User: A leucine in one of the target's strands sits at the centre of this site. How does the starting nanobody meet it? The target is 2-C-methyl-D-erythritol 2,4-cyclodiphosphate synthase from Spiroplasma, possibly just one domain.

Target: MFRIGFSKDRHILTLGKGLTLGAVNVPSVFKAKAYSDGDVLLHAICESLYGAMGMDDLGTYFNKNTKPKGFSSTEIVEDVLKNLKEKEYKIENIDTLIVLDKPNLKEYKSTIKESVCNLFNLKLEQVSIKATTSEYTNENILDVFSNVLISKGE

Starting nanobody: QVQLVESGGGLVQAGDSLRLSCAASGLRGWLNELGWFRQAPGREREFVASITTSWGWTYGTDSVKGRFAISRDNAKNTMYLQMNSLKPEDTAVYYCAAMVGPKKLTHLAYWGQGTQVTVSS

A model of the two together, with the target as the first chain:
């Protein structure tokens, strides 16, 4: 049996010491404005996995009442993995698209892919980290789209 | 056209203070945030400090915490970086940045040309 999940996560960029994407530091003059550590990629992936499991959105479980400001987005990953195990799902693949005008992610995509694979215990061929620009129409915005496929049983 | 002009750089001894200024002109729309970055030879540009315009919240990188203070003079459209207890590792070109856009938090970063700060031991 197969299930799909989808999400889109957007964060405003402000001046800062860099971006965190898939638990990888990407040098930038921006940071993502967020209550968490601002890892928009992990947020999108985890939210799409909650969706595939028929659960609520990320904010239902991770908010000011349950987590301190600046908490690591890897804590969300841990909760997602726990739920997948309890419901006997496995992840088949994760397909993501990062829309970011600056910086160019060409040099970071392979490191981000490896990090995501390690965090979710997946093979490299199960994860795609794609990047494109907004054609410079939204330079202060970081968007991530995530599609996932999960399976139960064979 | 948005223009940012830094001043106040120079050569100083370790332990000295400097005050950098950034004068902004040609601002059209919402000025949301002002900040300082620095770039040492052979290194990538790194964040130093920033200040928001609506509430005056300041942020700073750990390596300058307690030594550098960012402030702003609304009447002169000028931002300042007070740098105290300077160390040789603070040697860099310092750039000011402004986030300006047509709406609050929908903005582009504009950059000055930089001012050199050199701290000898």
């Amino acid at each position: 049996m197969f299930r799909i999940g989808f999400s889109k996560d957007r964060h405003i960029l402000t001046l800062g010491k860099g971006l965190t994407l898939g638990a990888v530091n990407v040098p930038s003059v921006f940071k993502a404005k967020a209550y968490s550590d601002g890892d928009v990629l992990l947020h999108a992936i985890c939210e799409s996995l909650y969706g595939a499991m028929g659960m609520d959105d990320l904010g239902t479980y991770f908010n000011k009442n349950t987590k301190p400001k600046g908490f690591s987005s890897t804590e969300i990953v841990e909760d997602v993995l726990k739920n997948l195990k309890e419901k006997e799902y496995k992840i088949e693949n994760i397909d993501t698209l990062i829309v970011l005008d600056k910086p160019n992610l060409k040099e970071y995509k392979s490191t981000i892919k490896e990090s995501v694979c390690n965090l979710f215990n997946l093979k490299l061929e199960q994860v795609s980290i794609k990047a494109t620009t907004s054609e410079y129409t939204n330079e202060n915005i970081l968007d991530v789209f995530s599609n996932v496929l999960i399976s139960k049983g064979e | 056209q948005v223009q940012l002009v830094e001043s106040g750089g120079g050569l100083v001894q370790a332990g000295d203070s400097l005050r950098l200024s950034c004068a902004a002109s040609g601002l059209r729309g919402w000025l949301n945030e002002l900040g300082w970055f620095r770039q040492a030879p052979g290194r990538e540009r790194e964040f130093v400090a920033s200040i928001t315009t609506s509430w005056g919240w300041t942020y700073g990188t750990d390596s300058v915490k307690g030594r550098f203070a960012i402030s702003r003079d609304n009447a002169k459209n000028t931002m300042y970086l007070q740098m105290n207890s300077l160390k040789p590792e603070d040697t860099a070109v310092y750039y000011c940045a402004a986030m300006v856009g047509p709406k609050k938090l929908t903005h582009l970063a504009y950059w000055g040309q930089g001012t050199q700060v050199t701290v000898s031991s």

Expert: All structures and binding effects here are computed, not measured. Numbering runs sequentially along each chain, without an antibody scheme.

That leucine is target Leu15. The binder's Glu33 hydrogen-bonds to its backbone and packs against it, alongside Phe37, Phe47, Ser50, Ala97 and Met99. The binder's CDR3 loop also reaches target Phe30, Glu139 and Asn140. Each variant is compared with the parent, the best design so far.

User: Is binding gained or reduced with Glu33His and His107Ser?

Expert: Reduced, by prediction. Histidine puts a ring where CDR1's Glu33 meets target Leu15, while CDR3's His107 only grazes target Leu13 and Asn140 in the parent. The variant has no reliable pose, so its contacts are unknown.

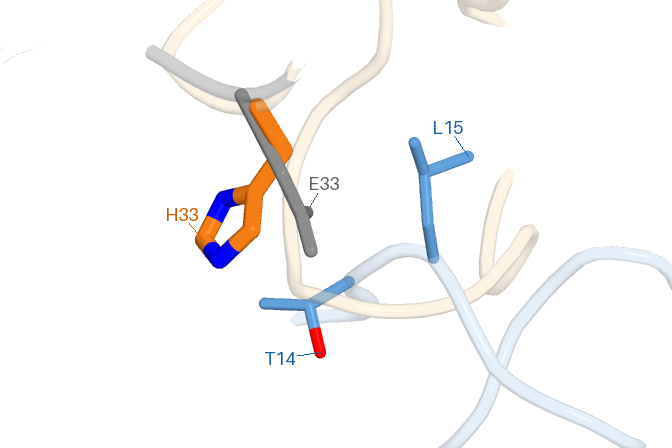
Glu33His overlaid on the parent's pose beside target Thr14 and Leu15, with the old side chain gray, the new one orange and the target blue. The close-ups each come from a single predicted structure, whose polar contacts are dashed; the discussion ignores those that don't recur across predictions.

User: Do Glu33Ile and Tyr59Gln tend to improve or spoil binding?

Expert: They tend to spoil predicted binding. Isoleucine's side chain cannot hydrogen-bond to target Leu15, and glutamine replaces a CDR2 ring that brushes target Lys31. No clear pose emerges to show which matters.

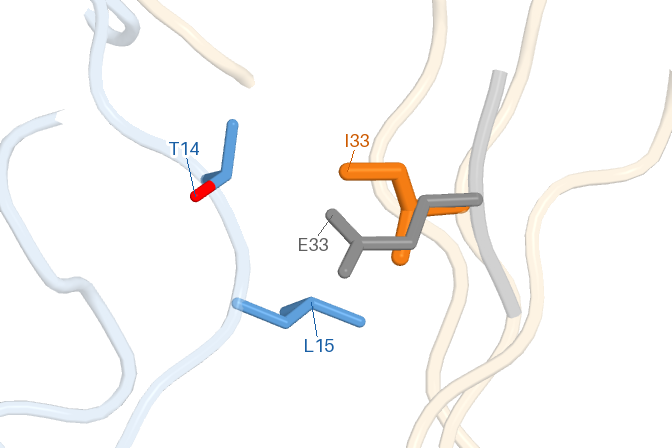
Glu33Ile overlaid on the parent's pose, with target Thr14 and Leu15.

User: What's the verdict on Glu33Thr and Thr106Arg?

Expert: Unfavourable, with weaker predicted binding. Threonine can hydrogen-bond, but its branched side chain may fit poorly against target Leu15. CDR3's Thr106 only skims target Asn140, and the arginine's placement is uncertain, like the whole pose.

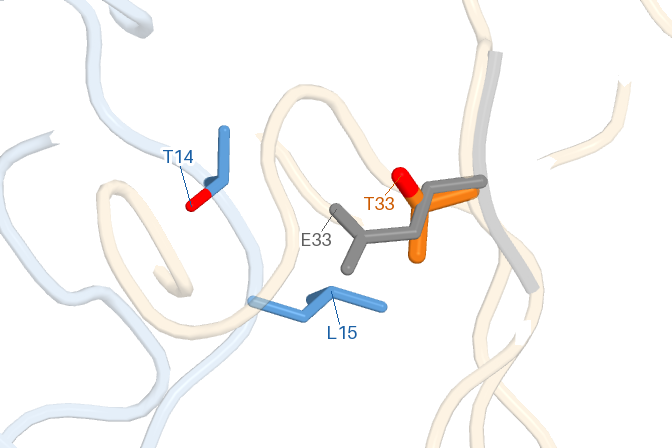
Glu33Thr overlaid on the parent's pose near target Thr14 and Leu15.

User: Is binding gained or reduced with Thr106Arg and Ala109Val?

Expert: Gained, by a large predicted margin, and this becomes the parent. Val109 keeps alanine's contact with target Phe30. Binder Leu108 now packs against Phe30 and Asn140, while Ala97 leaves Leu15. Arg106 finds no lasting partner, so fuller hydrophobic packing is the likelier explanation, though neither change is tested alone.

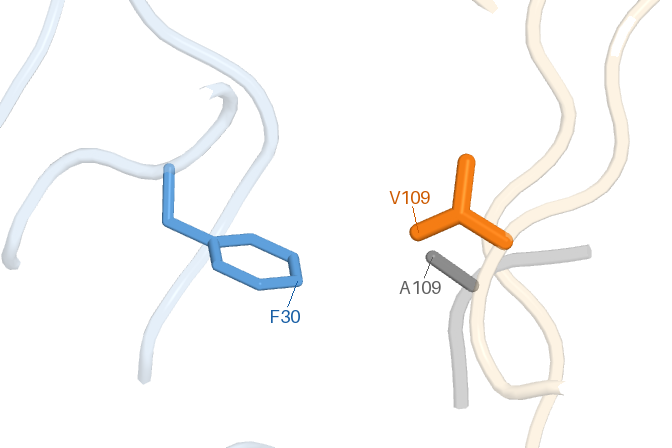
Ala109Val beside target Phe30.

User: Do Gly35Thr and Ser50Trp improve or spoil it?

Expert: They spoil predicted binding badly, leaving no dependable pose. Gly35 in CDR1 and Ser50 in CDR2 both lightly touch target Leu15, so larger side chains may fill the space it needs.

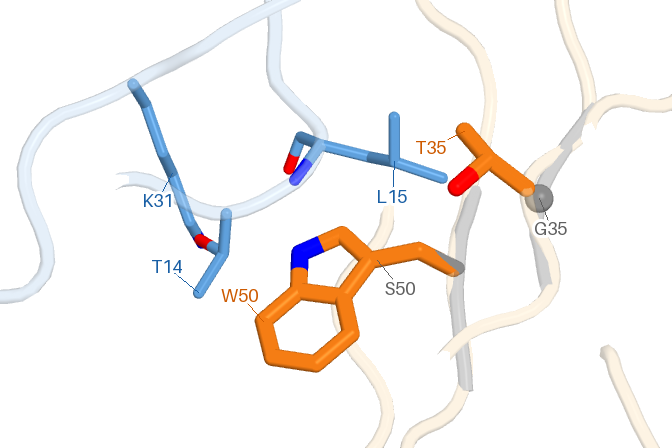
Ser50Trp and Gly35Thr overlaid on the parent's pose, with target Thr14, Leu15 and Lys31.

User: What's the verdict on Glu33Ser and Leu105Gly?

Expert: Favourable: predicted binding improves, and both changes carry forward. Ser33 keeps the hydrogen bond to target Leu15's backbone but gives up the packing. In CDR3, Leu105 has no stable contact, whereas Gly105 bonds backbone to backbone with target Asn138.

The pose shifts. Binder Asn32 and Ser50 gain hydrogen bonds to the backbones of target Leu13 and Leu15 respectively, and Thr52 packs against Thr14. Binder Phe47 loses Leu15, and Leu108 loses Phe30. Smaller residues may let the binder settle along the strand.

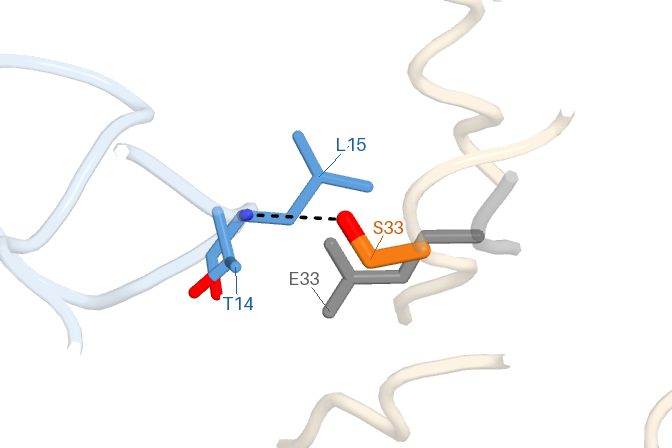
Glu33Ser beside target Thr14 and Leu15.

User: Is binding gained or reduced with Gly35Ser and Arg106Ile?

Expert: Sharply reduced, in the prediction. The parent's Arg106 now forms a salt bridge with target Glu139, which isoleucine cannot replace. The binder docks differently, with Ile106 lacking a steady contact and position 35 brushing target Glu75 instead of Leu15. Lost charge or crowding could be responsible.

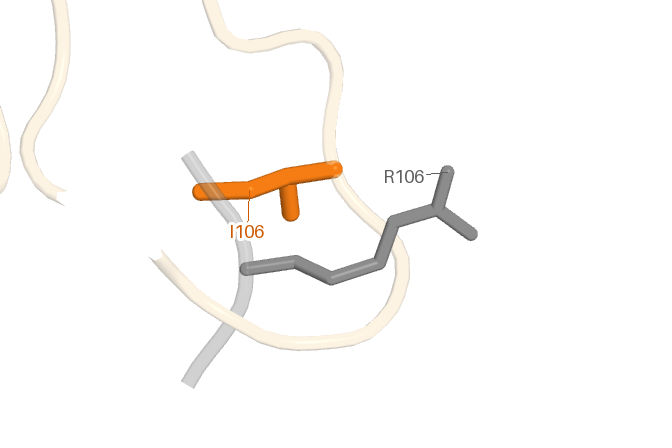
Arg106Ile with the parent overlaid on the new pose, where no target residue is close enough to draw.

User: Do Ser33Lys and Met99Leu improve or spoil it?

Expert: They spoil predicted binding severely, and the pose is unresolved. Lysine is probably too long for serine's place at target Leu15. CDR3's Met99 spans target Leu13, Thr14, Leu15, Phe30 and Asn140, which leucine may cover less well.

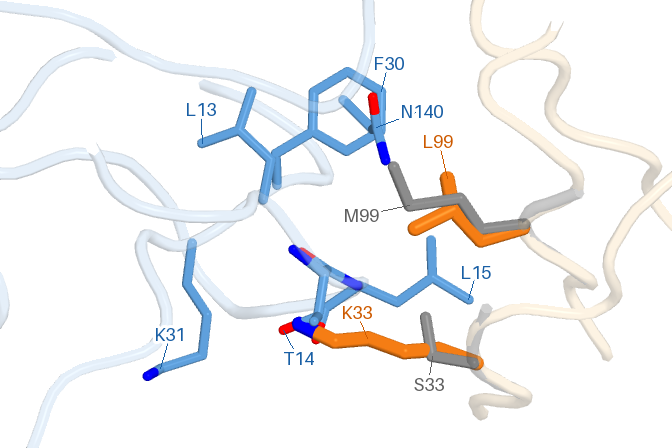
Met99Leu and Ser33Lys overlaid on the parent's pose, with target Leu13, Leu15, Phe30 and Asn140.

User: What's the verdict on Asn32Gln and Gly105Ile?

Expert: Strongly unfavourable for predicted binding, with no trustworthy pose. Glutamine lengthens the CDR1 side chain that bonds to target Leu13's backbone and rests on Thr14. Isoleucine restricts the binder's backbone where it meets target Asn138. Either could misalign a hydrogen bond.

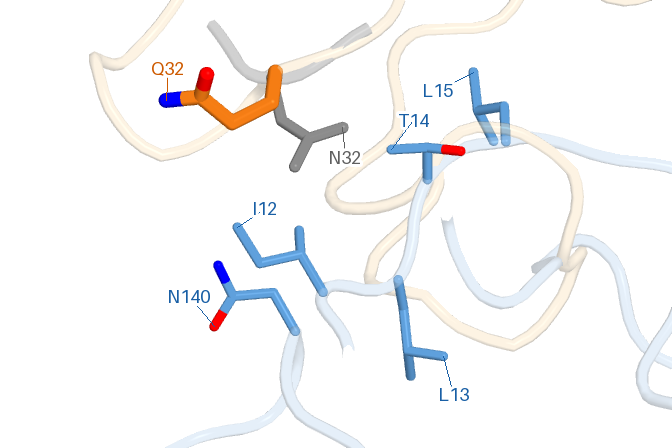
Asn32Gln overlaid on the parent's pose near target Leu13 and Thr14.

User: Is binding gained or reduced with Ser33Leu and Val109Leu?

Expert: Greatly reduced, as modelled, and no definite pose forms. Leu33 lacks serine's hydroxyl for bonding to target Leu15, while Leu109 may overfill valine's space against Leu15 and Phe30.

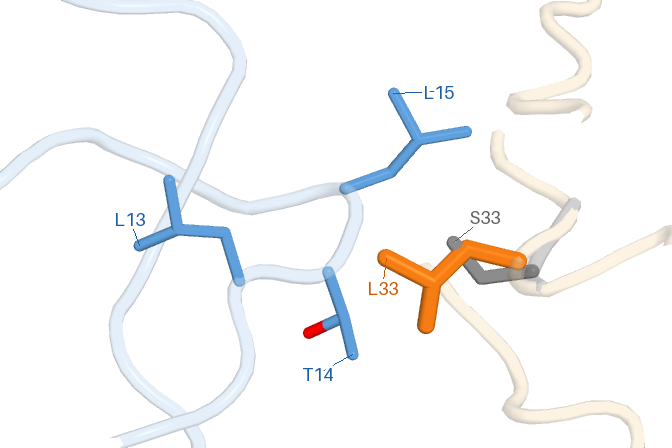
Ser33Leu overlaid on the parent's pose, with target Leu13, Thr14 and Leu15.

User: Do Tyr59Arg and Gly105Asp improve or spoil it?

Expert: They spoil predicted binding considerably, leaving the docking uncertain. Tyr59 packs against target Lys31, which may repel arginine. Aspartate sacrifices glycine's flexibility at target Asn138 and brings negative charge near Glu139.

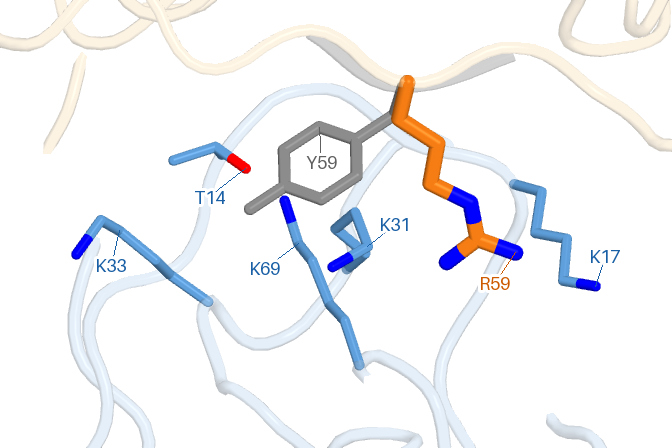
Tyr59Arg overlaid on the parent's pose among target Lys17, Lys31, Lys33 and Lys69.

User: What's the verdict on Trp57Glu and His107Ala?

Expert: Favourable: predicted binding improves, giving a new parent. CDR2's Trp57 packs against target Lys33 and Lys69, whereas Glu57 forms a salt bridge with Lys33. Ala107 loses histidine's hydrogen bonds to the backbones of target Glu139 and Asn140, but still packs against both and bonds to Glu139 through its own backbone. Binder Ser33 also gains packing on Leu15. Charge pairing plausibly helps, though the changes aren't separated.

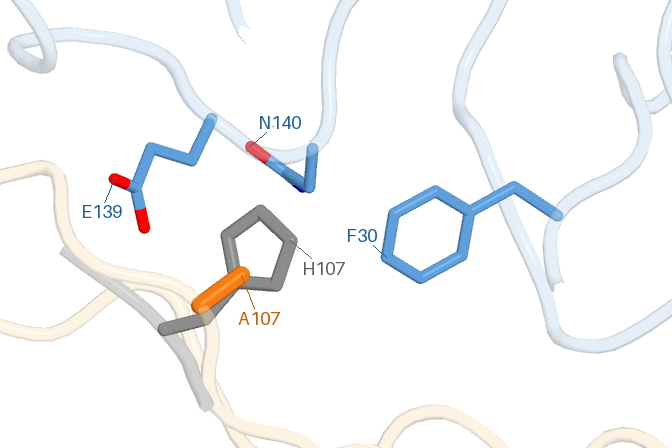
His107Ala with target Phe30, Glu139 and Asn140.

User: Is binding gained or reduced with Thr52Val and Met99Phe?

Expert: Neither; predicted binding is about unchanged, so the parent stays. CDR2's Val52 packs against target Thr14 as threonine does, and Phe99 covers the same residues as methionine. Binder Glu57 adds a salt bridge to target Lys69, without evident benefit.

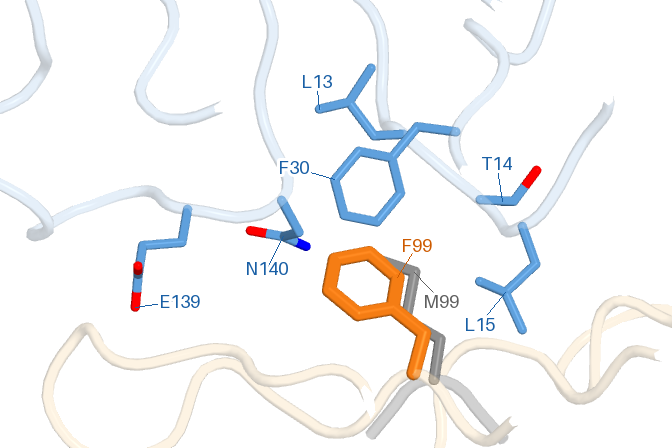
Met99Phe with target Leu13, Thr14, Leu15, Phe30 and Asn140.

User: Do Trp55Asp and Gly101Leu improve or spoil it?

Expert: They improve predicted binding, and both are kept. In CDR2, Asp55 replaces tryptophan's packing on target Lys33 with a salt bridge. In CDR3, Leu101 reaches target Asn140, where glycine has no steady contact. Binder Thr52 gains packing on Lys33, and Glu57 pairs with Lys69. Binder Phe37, Pro102 and Arg106 lose packing on Leu15, Asn140 and Glu139 respectively. Both the added charge and the new packing could contribute.

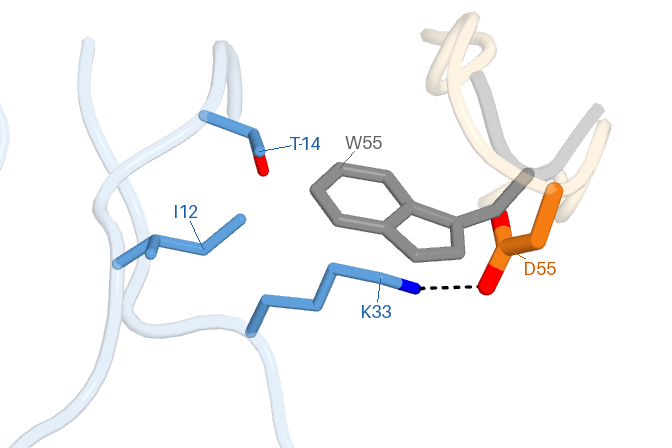
Trp55Asp with target Ile12, Thr14 and Lys33.

User: What's the verdict on Thr52Val and Met99Phe in this parent?

Expert: Neutral. Predicted binding is about the same, so neither is kept. Val52 retains target Lys33 and adds Thr14, which binder Ser33 also reaches. Phe99 holds Leu15, Phe30 and Asn140 but loses Leu13 and Thr14. Binder Gly105 loses its backbone bond, now with target Glu139, and Arg106 nears the like-charged target Lys102. Gains and losses may cancel.

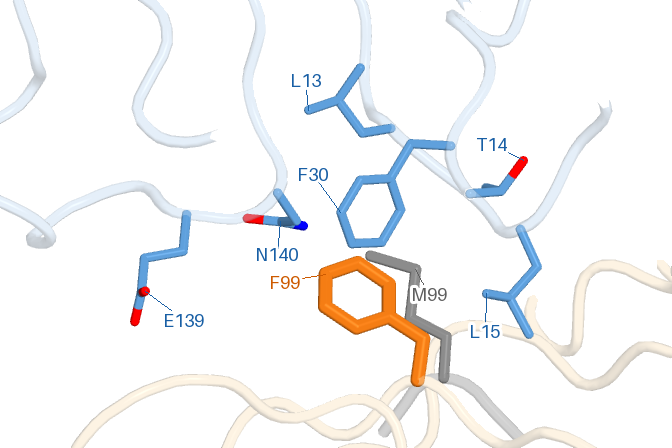
Met99Phe with target Leu13, Leu15, Phe30, Glu139 and Asn140.

User: Which design is best overall?

Expert: The one carrying Glu33Ser, Trp55Asp, Trp57Glu, Gly101Leu, Leu105Gly, Thr106Arg, His107Ala and Ala109Val. Its predicted binding is far better than the start's, with a confidently modelled interface.

Final nanobody: QVQLVESGGGLVQAGDSLRLSCAASGLRGWLNSLGWFRQAPGREREFVASITTSDGETYGTDSVKGRFAISRDNAKNTMYLQMNSLKPEDTAVYYCAAMVLPKKGRALVYWGQGTQVTVSS

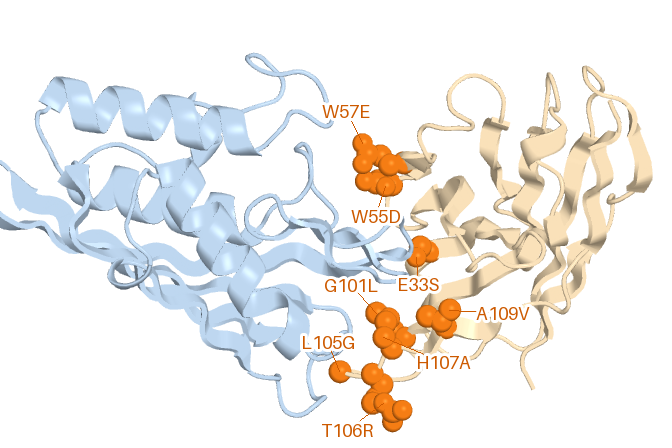
The final complex, with the target pale blue, the binder pale orange and side chains that differ from the start as orange spheres.

User: What does this target want from a binder?

Expert: The predictions favor short polar side chains, binder Asn32, Ser33 and Ser50, bonding to the target's backbone at Leu13 and Leu15. They favor hydrophobic cover for target Leu15 and Phe30, from binder Val109 and Met99; phenylalanine at 99 seems tolerated.

Target Lys33 and Lys69 suit acidic partners, with binder Asp55 and Glu57 pairing with the first and Glu57 with the second. At target Glu139 and Asn140, the favored binder has Gly105 and Ala107 for backbone bonds, Arg106 for a salt bridge and Leu101 for packing.

Avoid long or branched side chains at binder position 33, added bulk at 35 and 50, replacing Gly105, and positive charge facing the target's lysines. These cautions are inferences, since every variant combines changes.